A nanobody against serine acetyltransferase, swap by swap

The surface this nanobody covered on Paraburkholderia serine acetyltransferase was a patchwork of loops, mixing exposed backbone, small hydrophobic patches and charged side chains. All structures and binding effects described here were computed, not measured, and they may be mistaken.

Target sequence: MSLWTRAKLCLIDNPRGSMMVGLYRLAHQASVKKRGLSGFNLIWAVPVLLGYKYLTELVLGYEIPAATKIGQGFRIHHGYGIVINKHAIFGKNVDIRHGVTVGCKMLTDGTQGPSPVIEDDVELGANSVIIGGITIGQGAKIGAAAVVTRDVPPRAVMIGNPARQIR

Starting nanobody: QVQLVETGGGSVQAGDSLTLSCAASERTISKYVMGWYRQVPGKEREPVAALLSRFGYTNYADSVEGRFTISRDNAKNTMYLRMSSLKPEDTAVYYCAAREFGGGDADYDYWGQGTQVTVSS

Predicted complex (target, then binder):
Amino acid sequence: MSLWTRAKLCLIDNPRGSMMVGLYRLAHQASVKKRGLSGFNLIWAVPVLLGYKYLTELVLGYEIPAATKIGQGFRIHHGYGIVINKHAIFGKNVDIRHGVTVGCKMLTDGTQGPSPVIEDDVELGANSVIIGGITIGQGAKIGAAAVVTRDVPPRAVMIGNPARQIR
Amino acid sequence: QVQLVETGGGSVQAGDSLTLSCAASERTISKYVMGWYRQVPGKEREPVAALLSRFGYTNYADSVEGRFTISRDNAKNTMYLRMSSLKPEDTAVYYCAAREFGGGDADYDYWGQGTQVTVSS
């Protein structure tokens, strides 16, 4: 299935998720230009980023930081209650459902430790929790409500808390 | 079974750069998830940077992102931590650590001896 065909199917079947991804893509561009440290970029990028943060977190009820590195083909399903740490890395064609947490542990100095890497073609089931400096292997499927704190092999199917491989 | 040896520590002034090396006894360090930890006396070891997969995905603690760079050279079987814009709060013993794939943050079983980094103002 081509990327264009998949994008069309997303727009038809999942308009809310497509809007959420679109908002992220626009805000991400502002976050990249903010790092350019130009005075002009700060004048427009800071209000855009503050508006994105306010709208998504306080009004729409999810947290996908603009600075997060997310590959092409990202799909969000329902989307309420998603909380992603800005240091998480997402590959291409990742699917994520509502209520998913992708986070890190806090260090003793109050800063954040390493966050998960989600490789290409991973599916993150509703209300699943992925925590720590771990890798979710390419094509893995994380079942609803699974709690993952250890690496997941490619194409594995994980369920439960703590998550265990069933396939 | 992997043996890790850190080198490259020392005393530098704030703003300087320093590169730590971690040589591994096994020739295929790409089979391990590897990272750098540091410890200030009286505090717990804390993660600094990690190579999270054999494809070279990197992740950093918040306090060092943008200043430190983790990398590896599979031909030399060596991992590096390039530290730039060093601050006095980066003063610590730095450890190279490794775990097998399939574990998590608590499963780092292989550690180097540590190398002291001291940053003076």

Residues are numbered sequentially along each chain, not by an antibody scheme. The binder's CDR2 lay across the target's H87, P114, V117 and E119, its CDR3 reached G133, R150 and D151, and its framework met the stretch from L107 to P114. Each variant made one swap in the current lead, initially the starting design, and was compared with it.

The first variant was F101N, in CDR3, where the binder's phenylalanine packed against the target's D151, V152 and P153. It was predicted to weaken binding sharply and was dropped. No reliable bound structure emerged, so new contacts could not be read. A small polar amide probably could not replace the ring's broad nonpolar surface.

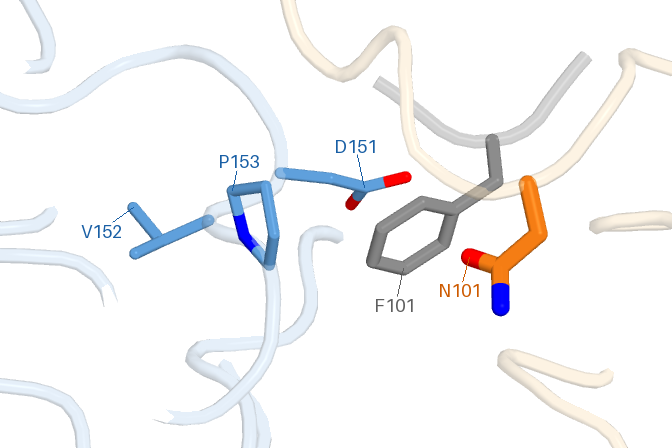
F101N, laid onto the earlier design's pose, with the old side chain gray, the new one orange and target residues D151, V152 and P153 blue. Dashes in these pictures mark polar contacts in a single prediction; the text follows the consensus of the predictions, so the two can differ.

D107W replaced a CDR3 aspartate that formed a salt bridge with the target's R150. Predicted binding fell steeply, and the lead stayed as it was. The variant had no dependable pose. Tryptophan cannot supply the negative charge, and its bulk may have added to the cost.

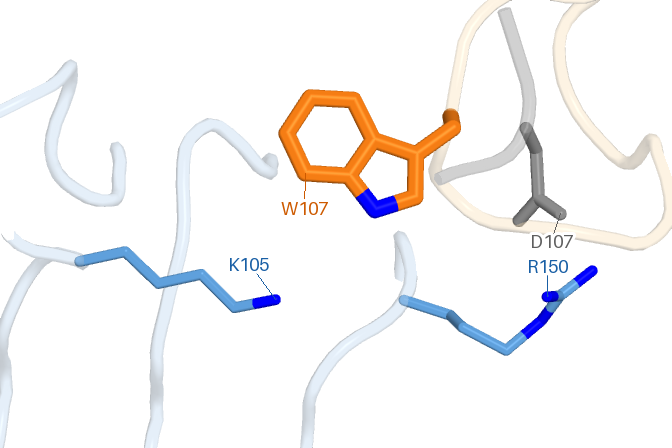
D107W, overlaid on the earlier pose, with target K105 and R150.

In CDR2, L52K changed a leucine that rested on the target's V117 and G133 and made a backbone hydrogen bond to T135. This swap was predicted to weaken binding greatly and was not kept. Its placement on the target was uncertain, but burying a charge against a nonpolar patch would plausibly be expensive.

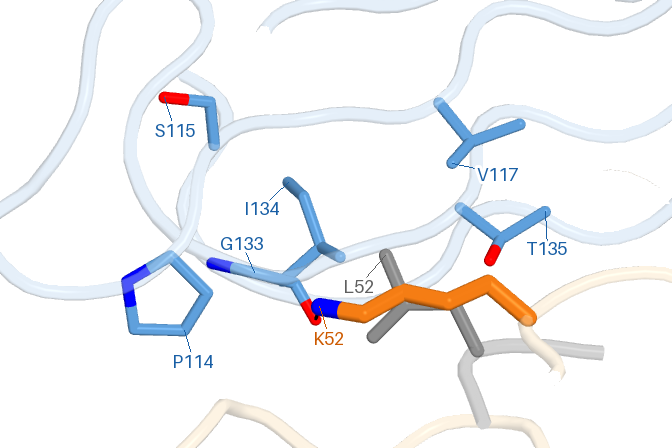
L52K beside target P114, S115, V117, G133, I134 and T135.

F101R returned to the ring lying on the target's D151, V152 and P153. A large loss of binding was predicted, so phenylalanine stayed. No trustworthy complex was obtained, although arginine might in principle have paired with D151. Together with F101N, this suggested that the site prefers a nonpolar face to a polar or charged group.

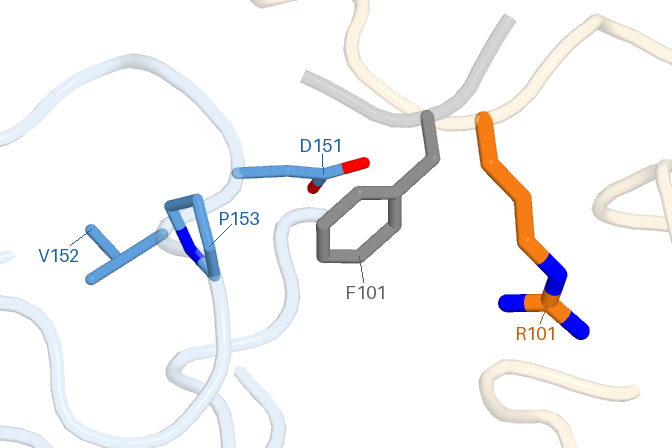
F101R with target D151, V152 and P153.

G103N added a side chain to a CDR3 glycine whose backbone was hydrogen-bonded to that of the target's D151. The variant was predicted to bind far more weakly and was set aside. It could not be placed with confidence. Glycine permits close approaches and backbone angles that other residues resist, and either might have mattered.

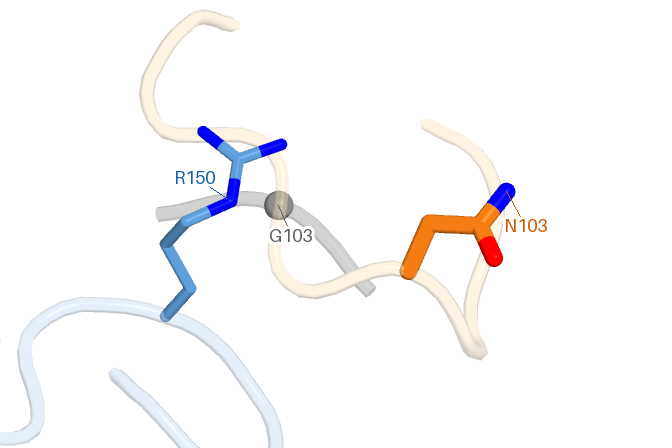
G103N, superimposed on the earlier pose, near target R150.

The binder's N59, in CDR2, hydrogen-bonded to the backbone of the target's H87 and S115 and packed on P114 and S115. Swapping it in N59D was predicted to weaken binding severely, leaving the lead unchanged. The complex was no longer well defined. Aspartate is almost the same shape as asparagine, so the likely problem was a negative charge pressed against backbone and proline.

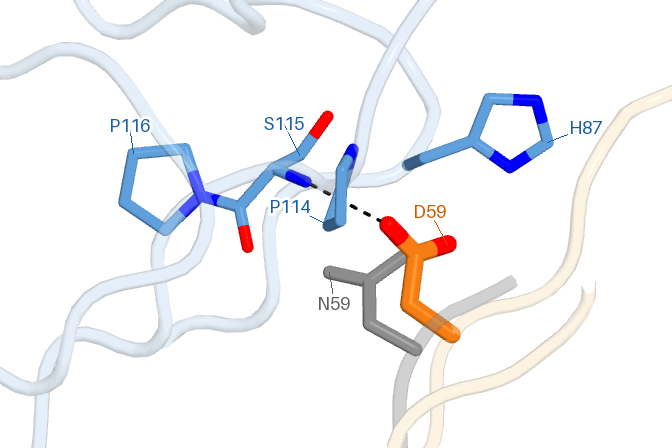
N59D among target H87, P114, S115 and P116.

G103S tried a smaller side chain at the glycine paired with the backbone of the target's D151. Here too the prediction was much weaker binding, and glycine was retained. No convincing pose was found. Since both serine and asparagine fared badly, the loop probably needed glycine's compactness or conformational freedom.

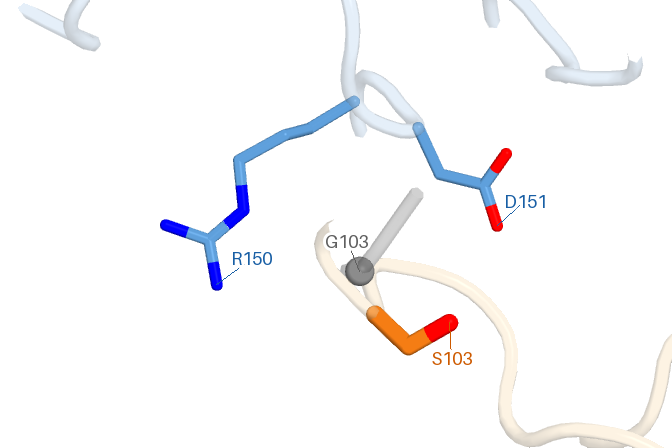
G103S next to target R150 and D151.

Next door, G104A added a methyl group to a binder glycine that only grazed the target's I134, T149 and R150. It was predicted to weaken binding drastically and was discarded. The binding arrangement became uncertain, which such faint contacts do not explain. The glycine may instead have supported the shape of CDR3.

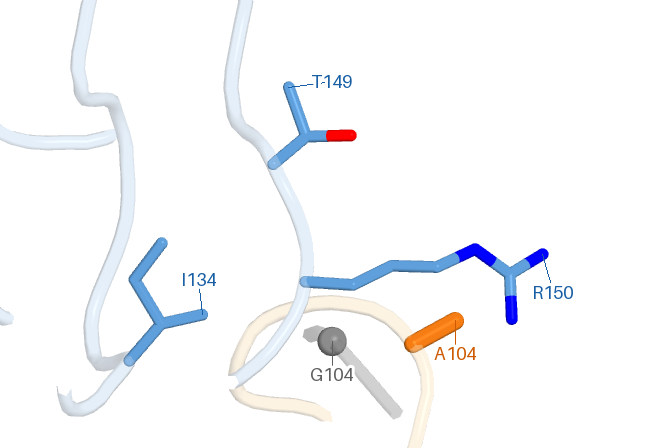
G104A with target I134, T149 and R150.

T58S removed a methyl group from a CDR2 threonine that lightly brushed the target's I89. Predicted binding was essentially unchanged, and the lead kept threonine. Serine made the same glancing contact, suggesting that the methyl contributed little.

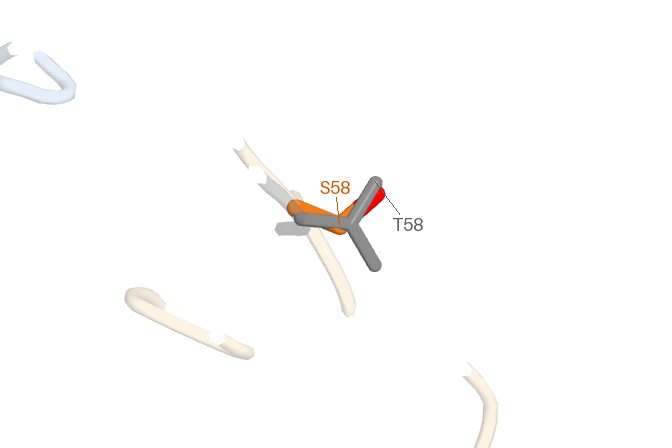
T58S, with no target residue close enough to be drawn.

D105S shortened and neutralized a CDR3 aspartate that lay against the target's G132 and hydrogen-bonded to the backbone of G133. Binding was predicted to weaken substantially, so the swap went no further. The variant lacked a credible pose. Serine may have lacked the reach or the charge to hold that backbone.

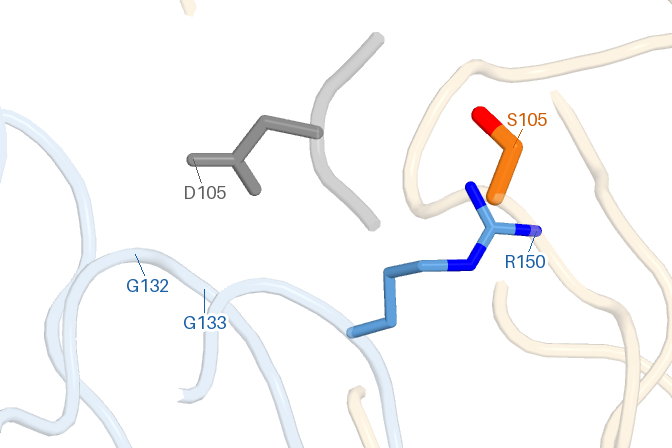
D105S, laid onto the earlier pose, with target G132, G133 and R150.

N59W put a large ring in place of the binder asparagine that bonded to the target's H87 and S115 backbone and touched P114. It was predicted to strengthen binding and became the current lead. Tryptophan gave up those hydrogen bonds and packed on the target's H87, G113 and P114. Elsewhere, the binder's P47 lost contact with P114, and its D62 lost both packing and a backbone hydrogen bond with Q112. Aromatic rings sit well against histidine and proline, and this broader packing apparently outweighed the losses, without introducing the charge that aspartate had brought.

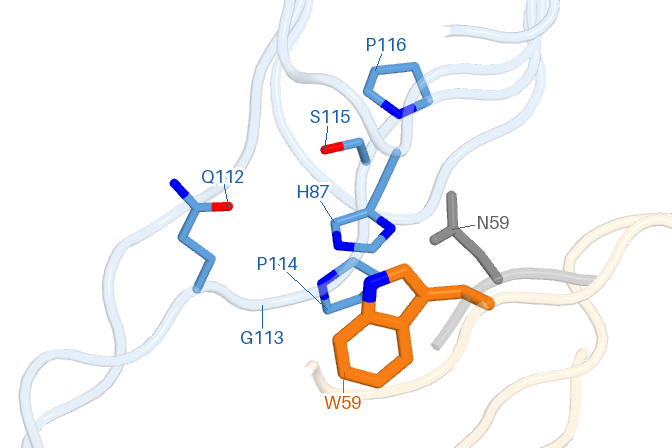
N59W with target H87, Q112, G113, P114, S115 and P116.

On this new lead, D105N replaced the binder aspartate at the target's G132 and G133 with its neutral counterpart. A steep drop in binding was predicted, and aspartate remained. Again the pose was unresolved. Asparagine preserves the reach that serine lacked, so the two results pointed toward the carboxylate itself, a strong hydrogen-bond acceptor that may also suit the target's nearby K105 and R150.

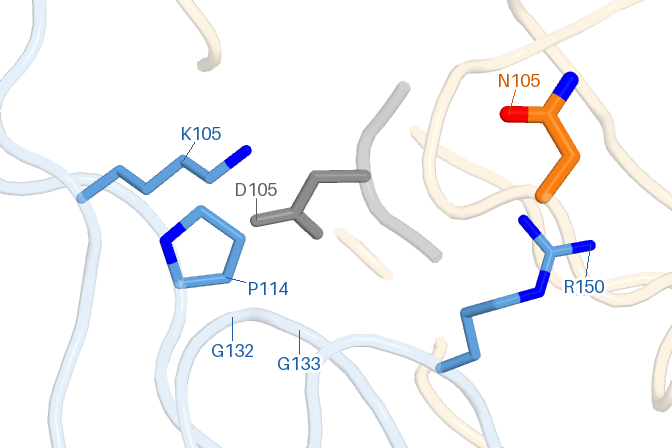
D105N, overlaid on the earlier pose, with target K105, P114, G132, G133 and R150.

A106D changed a CDR3 alanine that had no consistent contact with the target. Stronger binding was predicted, and the swap joined N59W in the current lead. The new aspartate formed a salt bridge with the target's K105. The gain probably came from adding a complementary charge where there was no established contact to lose.

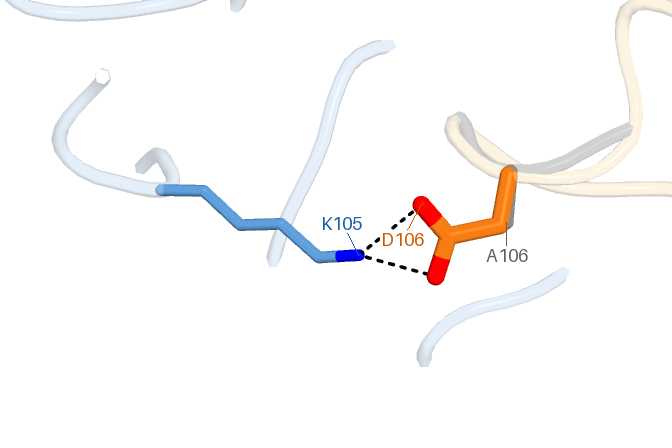
A106D beside target K105.

In CDR2, F55K replaced a phenylalanine that leaned on the target's E119. This variant was predicted to strengthen binding and took over as the current lead. Lysine kept the packing and added a salt bridge to E119, likely a better match for an acidic side chain than a neutral ring. Unlike the lysine tried at binder position 52, this one had an opposite charge to pair with.

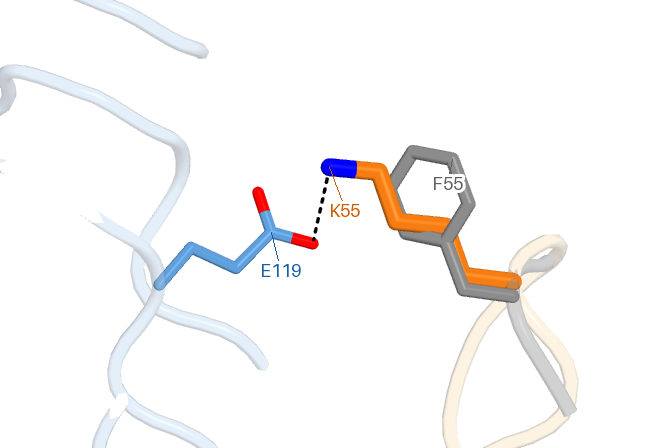
F55K beside target E119.

W59N restored the original asparagine in place of the tryptophan packed on the target's H87, G113 and P114. The reversal was predicted to weaken binding, so tryptophan stayed. Asparagine regained its hydrogen bonds to the H87 and S115 backbone and touched P114, while the binder's P47 recovered P114 and its Y57 picked up E119. These contacts evidently did not make up for the ring, supporting its value even with the two later swaps present.

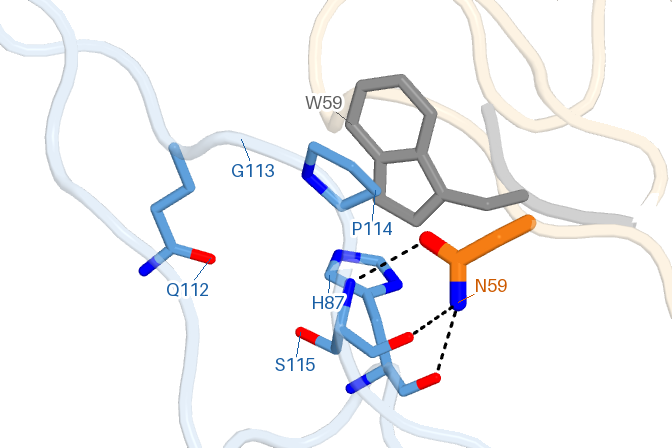
W59N with target H87, Q112, G113, P114 and S115.

The best design overall carried N59W, A106D and F55K. It was predicted to bind far more strongly than the starting nanobody, with a confidently modelled interface.

Final nanobody: QVQLVETGGGSVQAGDSLTLSCAASERTISKYVMGWYRQVPGKEREPVAALLSRKGYTWYADSVEGRFTISRDNAKNTMYLRMSSLKPEDTAVYYCAAREFGGGDDDYDYWGQGTQVTVSS

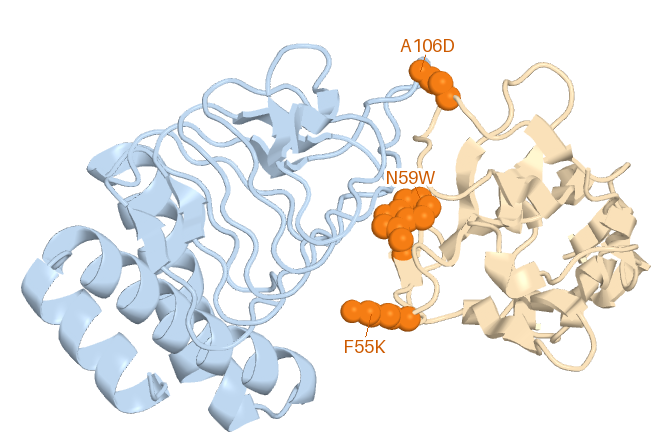
The whole final complex, with the target pale blue, the binder pale orange and the side chains that differ from the start as orange spheres.

For this target, the predictions favored nonpolar packing at three binder positions: leucine at 52 against the target's V117 and G133, tryptophan at 59 over H87, G113 and P114, and phenylalanine at 101 against D151. They favored charges with specific partners: lysine at binder position 55 for the target's E119, and aspartates at 105, 106 and 107 for the G133 backbone, K105 and R150, respectively. The binder's R99 also bridged to the target's D151, although it was never varied. Glycine was preferred at binder positions 103 and 104, while position 58 accepted threonine or serine. The predictions argued against adding side chains to those glycines, putting charges into the packing sites at 52, 59 and 101, trading the rings at 59 and 101 for small polar groups, or removing the carboxylates at 105 and 107.